Target: the putative catalytic core domain-containing MazG NTP pyrophosphohydrolase protein of Agathobacter rectalis, with sequence MELKEFKEKFNSISLTDEKLQDYINYISEDIDENYTISQHVIICIEECSELQQTLTKLIRGKTEDKMHILEEMADVILAIKYLQNKLNITDEELNKAIGVKAKRNYDRCH

Starting antibody Fv, numbered sequentially along each chain: VH: EVQLQQSGAELVRPGALVKLSCKASGFTSTKYLMHWVKQRPEQGLEWIGWILLSSGATIYDPRFRGKASITADTSSNTAYLQLSSLTSEDAAVYYCATHPIRASSPARYWGQGTTLTVSA VL: DIQMTQSPSSLFASLGGKVTITCKASQDISKALAWFQHKPGKGPRLLIHYTSKLLPGIPSRFSGSGSGRDYSFSISNLEPEDIATYYCLQDYLPFTFGGGTKLEIK

A model of the two together, with the target as the first chain:
Amino acid sequence: MELKEFKEKFNSISLTDEKLQDYINYISEDIDENYTISQHVIICIEECSELQQTLTKLIRGKTEDKMHILEEMADVILAIKYLQNKLNITDEELNKAIGVKAKRNYDRCH
Amino acid sequence: EVQLQQSGAELVRPGALVKLSCKASGFTSTKYLMHWVKQRPEQGLEWIGWILLSSGATIYDPRFRGKASITADTSSNTAYLQLSSLTSEDAAVYYCATHPIRASSPARYWGQGTTLTVSA
Amino acid sequence: DIQMTQSPSSLFASLGGKVTITCKASQDISKALAWFQHKPGKGPRLLIHYTSKLLPGIPSRFSGSGSGRDYSFSISNLEPEDIATYYCLQDYLPFTFGGGTKLEIK
């Protein structure tokens, strides 16, 4: 999707938290029926690489549209969410893992 | 249409090093994964590893670690397979294969193969 | 790593007949299995992926099925062009080919 098209759809989308979750659940079911775990791992690697390239441009002082960064961040988050579901990792398990890491970071500052 | 053109046949001596190439044409705007596969007459097909062309990330079958090195030149859409410390067991036909990373079908497009002969 | 045991290693069949080839994985691969056709002097050709999904342009006389560790590939109404070696490939983690099956037609 070109950045111009993303901006147009971003400005026009009407979304609730419930509807967002419905989209994610539907796609996760399609993925379980059609795609292998290796294919999902590869997609995650690529999306992370694309975000890295966009962030590298920002660090080098090149002009980078914040909407492009947002788009790449959304791609990474979705890829992680689909992989999470493919691995049968619950949101509770992920939140506990995040908590362990967040608490370590907090403890190192205090 | 995606097409893969591999480098020509190689005749090398034991202990030498060789670098095979695979040039892609017809890539779309999607990202591609490139595979290398070894084929010996009595042993069938053996997957060596892949490279993600956009990032250079690689994965190898453990049996090829220390033997094979996969690299790529994104400006020319070319992947390379380097084989070191050659022995008679490395004599084979080597194939490259590719598919878009978002396709559900693995290794959809194949090169013609490169024959490697190792002679004393 | 995941090992694939493909059977039989070779077989003979008659034109118009049907053959079945099997692959057994060393662990559950969750239908992550593909089937390839390989003829001398050419690169392999992908026929089926994700156990049973035919690629565009592949005739419906090719079919695949299975789950868990046990997978099958069949060709019905055999034609002379089907003379080839056939391989399964698991793509669960990362990739492993089966040993191959050489098909000859009388």

All structures and binding effects here are computed, with a model judging each interface, and none is measured.

## Mutant 1

What happens with light-chain Y50Q/D91L?

Result: The pair is predicted to be damaging, and the starting Fv remains the working design. Y50, in CDR-L2, hydrogen-bonds to the backbone of target D32 and lies against E33, N34 and T36. D91, in CDR-L3, forms backbone hydrogen bonds with target T36 and S38. The mutant cannot be placed reliably, so its contacts are unknown, though losing both a ring and a carboxylate near T36 may be too disruptive.

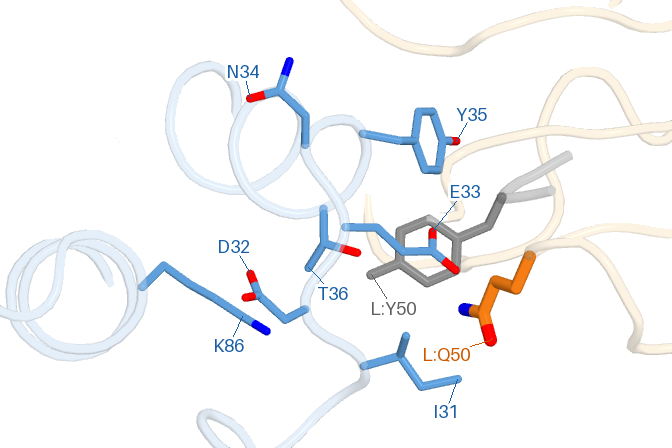
Light-chain Y50Q beside target D32 to T36, with the old side chain gray, the new one orange and target residues blue. Only one of the repeated predictions is pictured each time, with dashes for its possible hydrogen bonds; the discussion ignores those that don't recur across predictions.

## Mutant 2

How does heavy-chain L33F/S55G fare?

Result: It ranks lower and is set aside. L33, in CDR-H1, rests on target I42, while S55, in CDR-H2, only grazes target S49. The model finds no dependable binding arrangement. Phenylalanine might crowd I42, or glycine might loosen its loop.

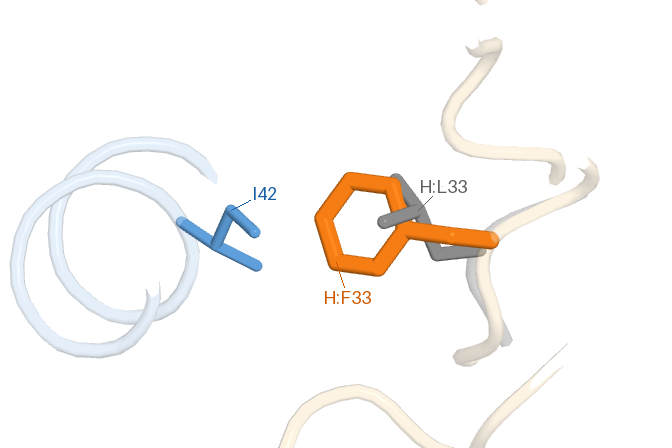
Heavy-chain L33F beside target I42.

## Mutant 3

What is the effect of light-chain Y50N/P94T?

Result: The substitutions are predicted to be tolerated, and the working design stays. N50 gives up the ring's packing and hydrogen-bonds to the backbone of target E33 instead of D32. T94, like the proline, just brushes target S38. A backbone hydrogen bond to target Q39 passes from heavy-chain S104 to A103, and S104 leaves target Y35. An aromatic residue at light-chain 50 therefore seems dispensable in this setting.

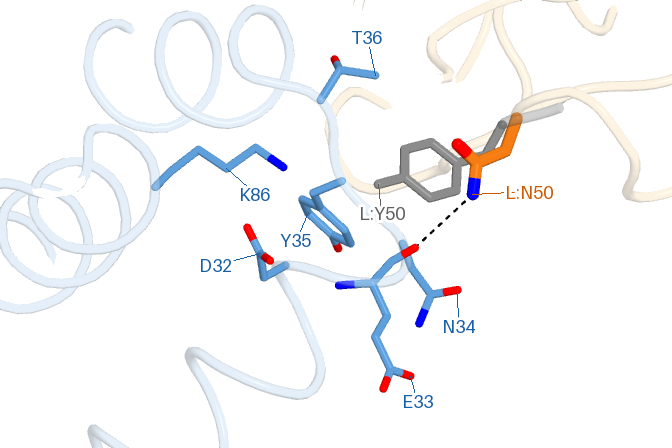
Light-chain Y50N beside target D32 to T36.

## Mutant 4

What comes of heavy-chain L33V/R102Y with light-chain Y92N/F95Y?

Result: This mutant ranks far higher and becomes the working design. In CDR-H3, R102 formed a salt bridge with target E47. Y102 hydrogen-bonds to that glutamate, lies against it and target I43, and makes a backbone hydrogen bond with target Y35. The smaller heavy-chain V33 still reaches target I42.

In CDR-L3, N92 loses the packing on target I37 but keeps a backbone hydrogen bond with S38, and Y95 settles against S38 where phenylalanine had no steady contact. Heavy-chain W50 also gains target I45, and light-chain D91 adds hydrogen bonds to target T36 and Q39. Tyrosine's mix of a flat nonpolar face and a hydroxyl plausibly suits the I43/E47 patch, but the four substitutions share the credit.

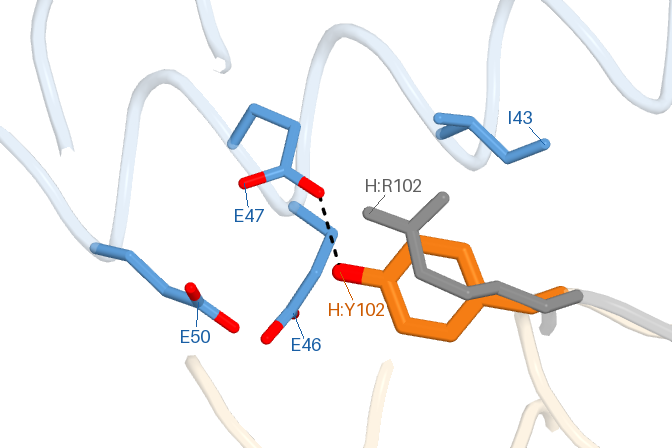
Heavy-chain R102Y among target I43, E46, E47 and E50.

## Mutant 5

Where does heavy-chain A103Q/S105T with light-chain D91H/L93Y lead?

Result: The combination is predicted to be severely damaging and is dropped. Heavy-chain A103 and S105 sit at the edge of target Q39. Light-chain D91 hydrogen-bonds with target T36, S38 and Q39, and L93 lies against target S38 and V41. No trustworthy pose emerges. Every replacement is larger, so crowding around this stretch is a possible cause.

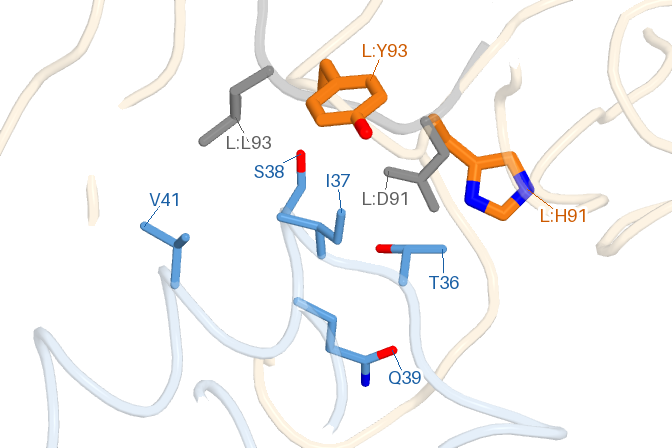
Light-chain D91H/L93Y near target T36 to Q39 and V41.

## Mutant 6

How does heavy-chain I59R/Y102V with light-chain L93S compare?

Result: It ranks far lower, leaving the working design unchanged. Heavy-chain V102 retains the backbone hydrogen bond with target Y35 but loses the side-chain contacts with I43 and E47. Light-chain S93 gives up leucine's hold on target S38 and V41. Heavy-chain R59, in CDR-H2, remains peripheral, near target I45. The shorter side chains at 102 and 93 probably leave too much target surface uncovered.

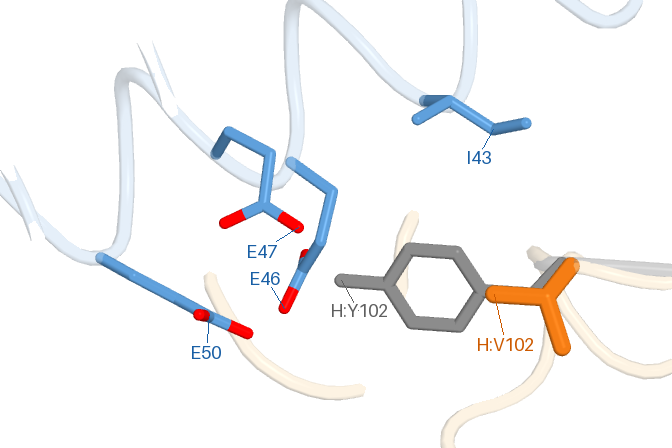
Heavy-chain Y102V among target I43, E46, E47 and E50.

## Mutant 7

What does heavy-chain I101T/Y102R do?

Result: A damaging effect is predicted, so neither substitution is kept. In CDR-H3, T101 still meets target I42 and E46 but loses I43. R102 restores the salt bridge with target E47 and touches I43, yet no longer lies against E47 as the ring did. Charge pairing does not rescue the mutant, and threonine's hydroxyl may be a poor match for the target's isoleucines.

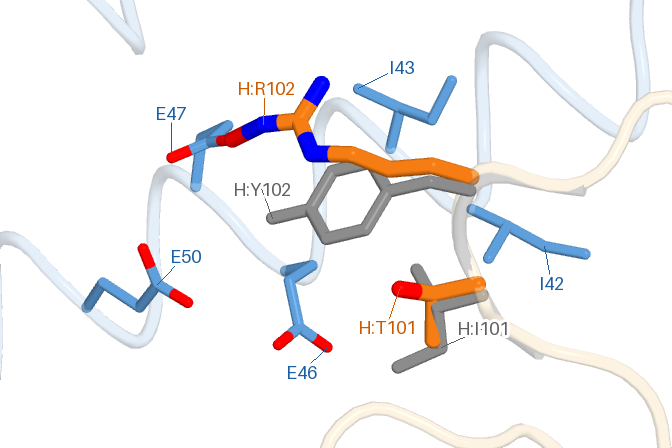
Heavy-chain I101T/Y102R near target I42, I43, E46, E47 and E50.

## Mutant 8

What follows from heavy-chain S55E/A103G with light-chain Y50T/Y95N?

Result: The mutant ranks far lower and is not carried forward. It removes the light-chain rings that meet target E33 and T36 (Y50) and S38 (Y95). Heavy-chain S55 and A103 made only glancing contacts, although a glutamate at 55 could be repelled by the acidic target helix. With no reliable pose, these explanations remain guesses.

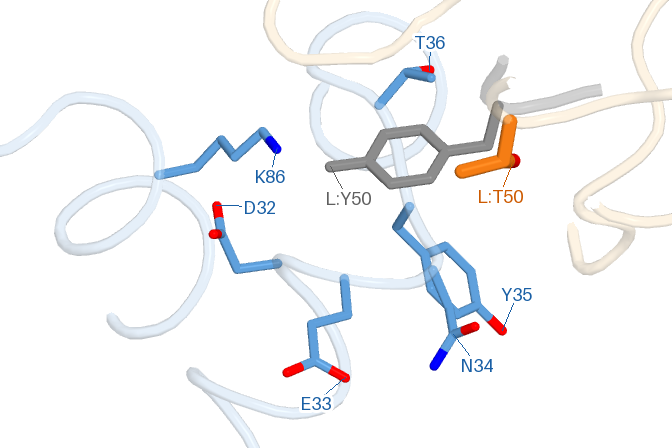
Light-chain Y50T beside target D32 to T36.

## Mutant 9

What happens with heavy-chain T30N/I101V/A107M?

Result: The set is predicted to be advantageous and joins the working design. V101 touches target I42, I43 and E46 just as isoleucine did, and unlike the similarly sized threonine it is wholly nonpolar. Position 30 in CDR-H1 and position 107 in CDR-H3 have no steady target contact before or after. The contacts do not explain the gain.

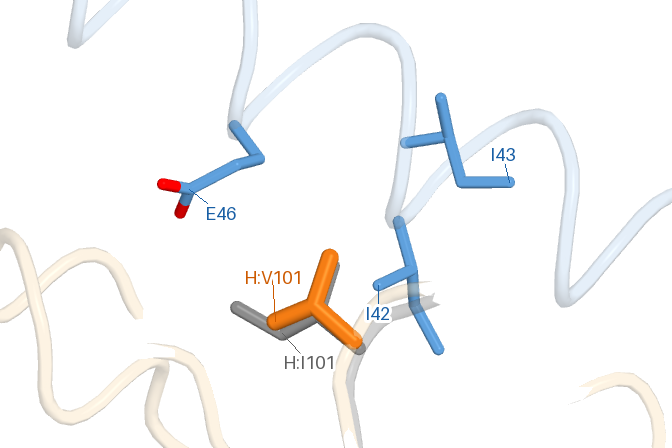
Heavy-chain I101V against target I42, I43 and E46.

## Mutant 10

How does heavy-chain S104P with light-chain P94G fare?

Result: It ranks higher, and both substitutions enter the working design. Heavy-chain P104 stays against target N34 and Y35 but loses serine's backbone hydrogen bond with Q39. Light-chain G94 forms a backbone hydrogen bond with target S38, where proline had no stable contact. Nearby, light-chain N92 gains a backbone-to-backbone bond with S38, and L93 moves from target S38 and V41 to I37. Glycine has the backbone NH that proline lacks and may let CDR-L3 fit more closely, while the new proline may stiffen CDR-H3.

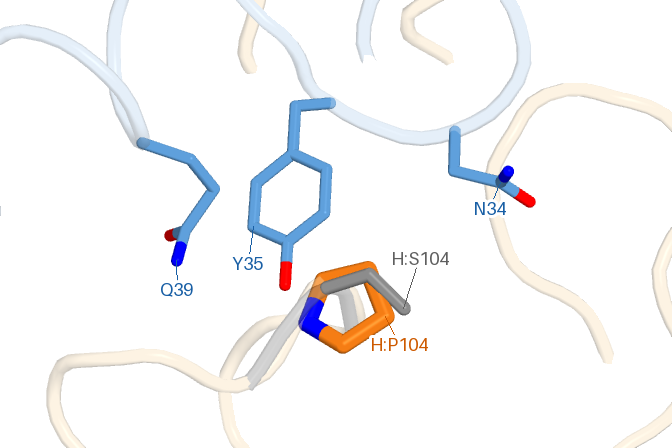
Heavy-chain S104P near target N34, Y35 and Q39.

## Mutant 11

What is the effect of heavy-chain P104F with light-chain D91Q/N92D?

Result: These substitutions are predicted to be damaging and are discarded. Heavy-chain F104 and light-chain Q91 keep their predecessors' contacts. Light-chain D92 retains the backbone-to-backbone bond with target S38 but loses asparagine's additional hydrogen bond there. Light-chain Y50 and K53 lose their packing on target N34, while gaining hydrogen bonds to K86 and the E33 backbone, respectively. A weaker hold on S38 and N34 may outweigh the gains.

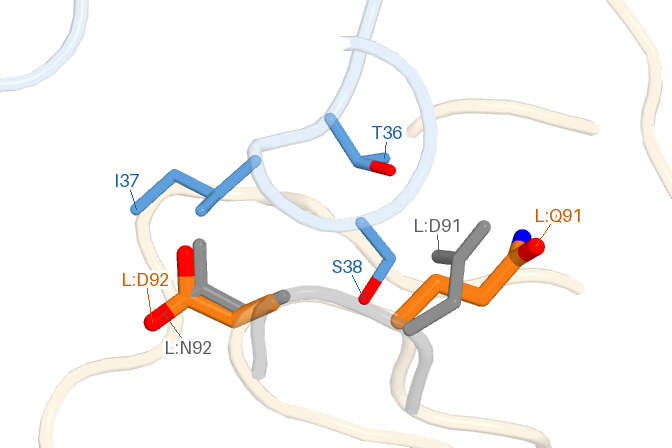
Light-chain D91Q/N92D beside target T36, I37 and S38.

## Mutant 12

What comes of heavy-chain S105P with light-chain L93I?

Result: The ranking is essentially unchanged, as is the working design. Heavy-chain 105 has no steady target contact as either residue. Light-chain I93 rests on target I37 as leucine did, suggesting that either branched hydrophobic side chain serves.

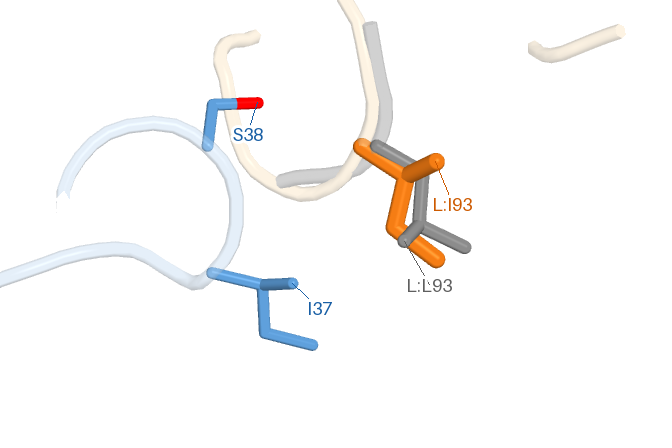
Light-chain L93I near target I37 and S38.

## Mutant 13

How does heavy-chain L52I/S55A with light-chain L93I compare?

Result: All three together are predicted to be tolerated, but are not adopted. In CDR-H2, I52 keeps target I45 and trades E46 for I42, while heavy-chain W50 loses I45. Heavy-chain A55 only skims the target helix, and light-chain I93 again meets target I37. The nonpolar contacts seem to be redistributed with little net effect.

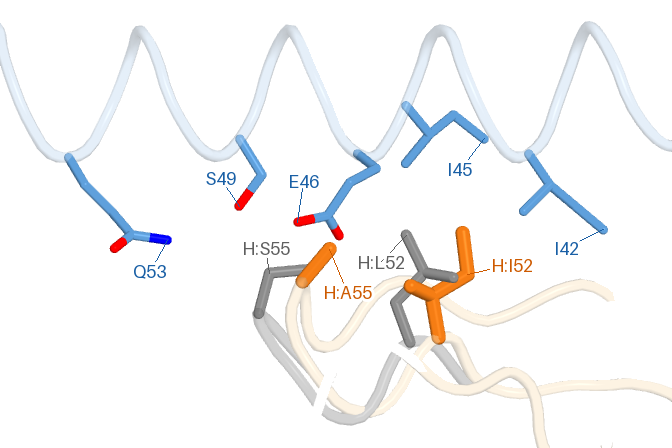
Heavy-chain L52I/S55A along target I42, I45, E46, S49 and Q53.

## Mutant 14

What does heavy-chain L52W with light-chain Y95E do?

Result: This pair ranks lower and is left behind. Heavy-chain W52 keeps target I45 and E46, adds packing on I42 and hydrogen-bonds to its backbone, but neighbouring W50 loses I45. Light-chain E95 no longer holds target S38. The large indole may displace its neighbour, or losing the tyrosine may be the greater cost.

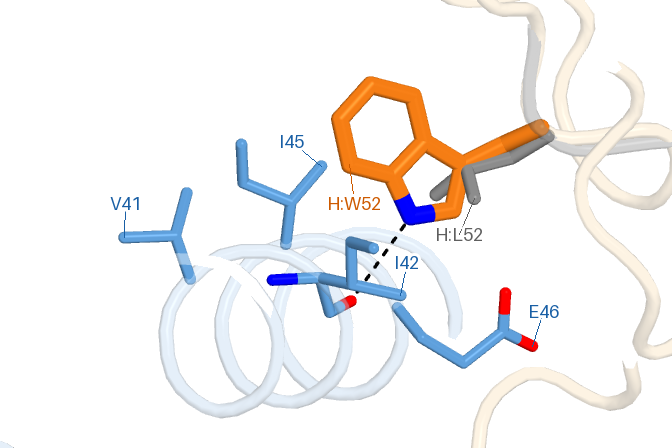
Heavy-chain L52W near target V41, I42, I45 and E46.

## Mutant 15

What follows from heavy-chain S55K/Y102F with light-chain L93H/G94I?

Result: The prediction is that they are damaging, and the working design stands. Heavy-chain K55 reaches target S49 and E50 and hydrogen-bonds to Q53. Heavy-chain F102 covers target I43, E46 and E47 but has no hydroxyl to bond with E47. Light-chain H93 leaves target I37, and although I94 keeps its backbone bond with S38, N92 loses its hydrogen bonds to that serine. These losses plausibly exceed what the lysine adds.

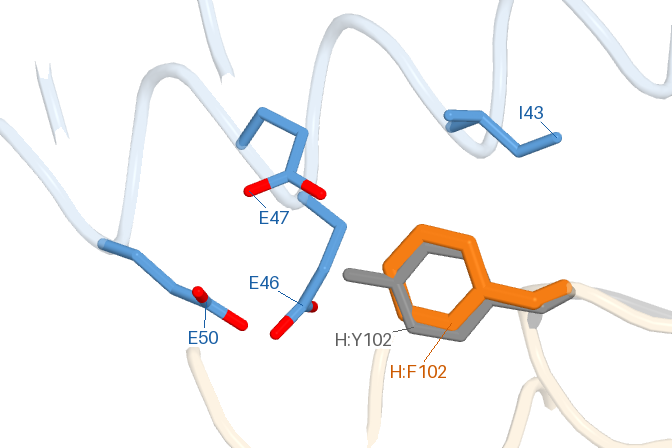
Heavy-chain Y102F among target I43, E46, E47 and E50.

## Mutant 16

What happens with heavy-chain L52I/S55A alone?

Result: The effect is predicted to be neutral, and the pair is not kept. I52 again meets target I42 and I45, and A55 stays marginal. Mutant 13 ranks similarly, so light-chain L93I, the only difference between them, appears to matter little.

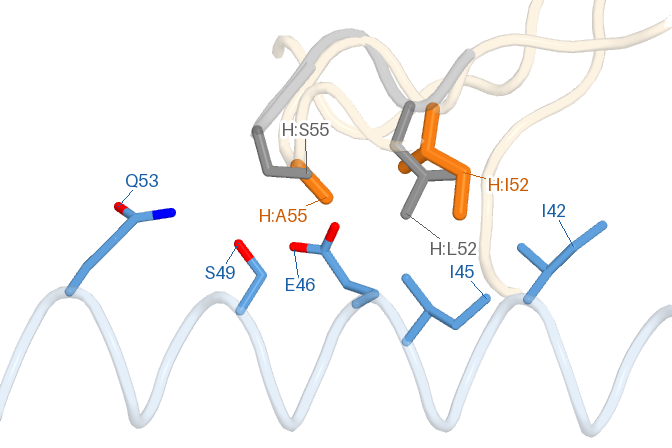
Heavy-chain L52I/S55A beside target I42, I45, E46, S49 and Q53.

## Mutant 17

How does heavy-chain S54G/Y102R with light-chain Y50W/D91I fare?

Result: It ranks far lower and is set aside. Heavy-chain G54 loses serine's hydrogen bond to target E46, and R102 exchanges the ring's contacts with E47 for a salt bridge. Light-chain W50 lies against target E33, Y35 and T36 without the bond to the D32 backbone, while I91 keeps T36 but loses S38. Heavy-chain P104 also leaves target Y35. Shedding hydrogen bonds across several loops probably accounts for the drop.

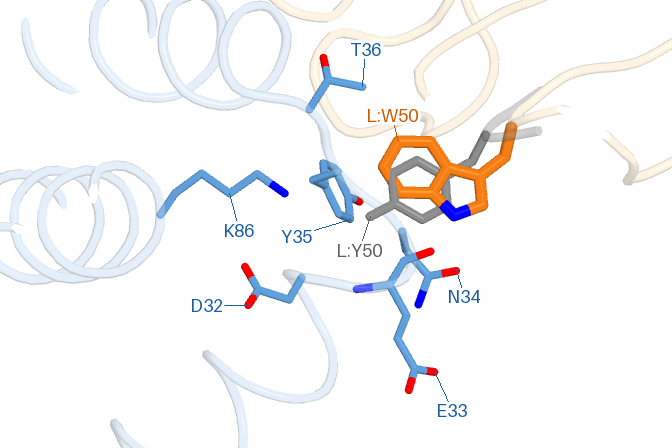
Light-chain Y50W beside target D32 to T36.

## What this target wants

The best design is mutant 10, which carries heavy-chain T30N/L33V/I101V/R102Y/S104P/A107M and light-chain Y92N/P94G/F95Y. It ranks far higher than the start, with a moderately confident predicted interface.

Final sequence: VH: EVQLQQSGAELVRPGALVKLSCKASGFTSNKYVMHWVKQRPEQGLEWIGWILLSSGATIYDPRFRGKASITADTSSNTAYLQLSSLTSEDAAVYYCATHPVYAPSPMRYWGQGTTLTVSA VL: DIQMTQSPSSLFASLGGKVTITCKASQDISKALAWFQHKPGKGPRLLIHYTSKLLPGIPSRFSGSGSGRDYSFSISNLEPEDIATYYCLQDNLGYTFGGGTKLEIK

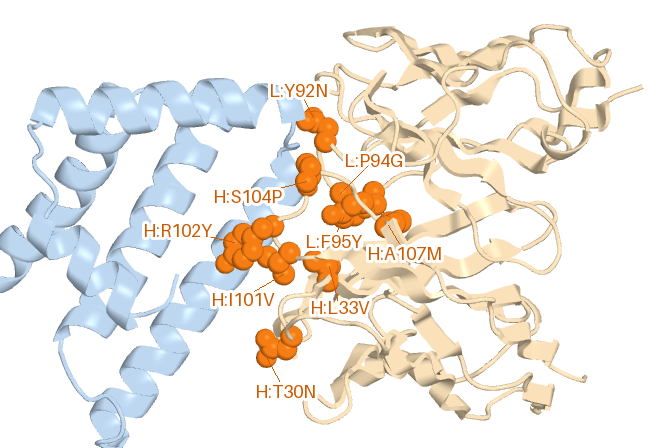
The whole final complex, with the target pale blue, the binder pale orange and side chains that differ from the start as orange spheres.

On the target helix, the predictions favor nonpolar cover for I42, I43 and I45, supplied by heavy-chain V33, W50, L52 and V101, with isoleucine tolerated at 52. The adjacent glutamates take polar partners: heavy-chain S54 for E46, K31 for E50 and Y102 for E47. Tyrosine at 102 offers both packing and a hydrogen bond, and every mutant replacing it ranks lower.

Along target D32 to S38, the predictions favor a close fit rich in backbone hydrogen bonds. Light-chain D91, N92 and G94 bond with S38, Y95 lies against it, and leucine or isoleucine at 93 covers I37. Light-chain Y50 and K53 and heavy-chain P104 surround target N34, although asparagine at 50 is tolerated in the starting Fv.

The predictions argue against replacing light-chain D91 or Y95, putting polar residues at light-chain 93 or heavy-chain 101, and placing large aromatics at heavy-chain 33 or 52. Each of these substitutions comes with others, so the cautions are inferences from combinations.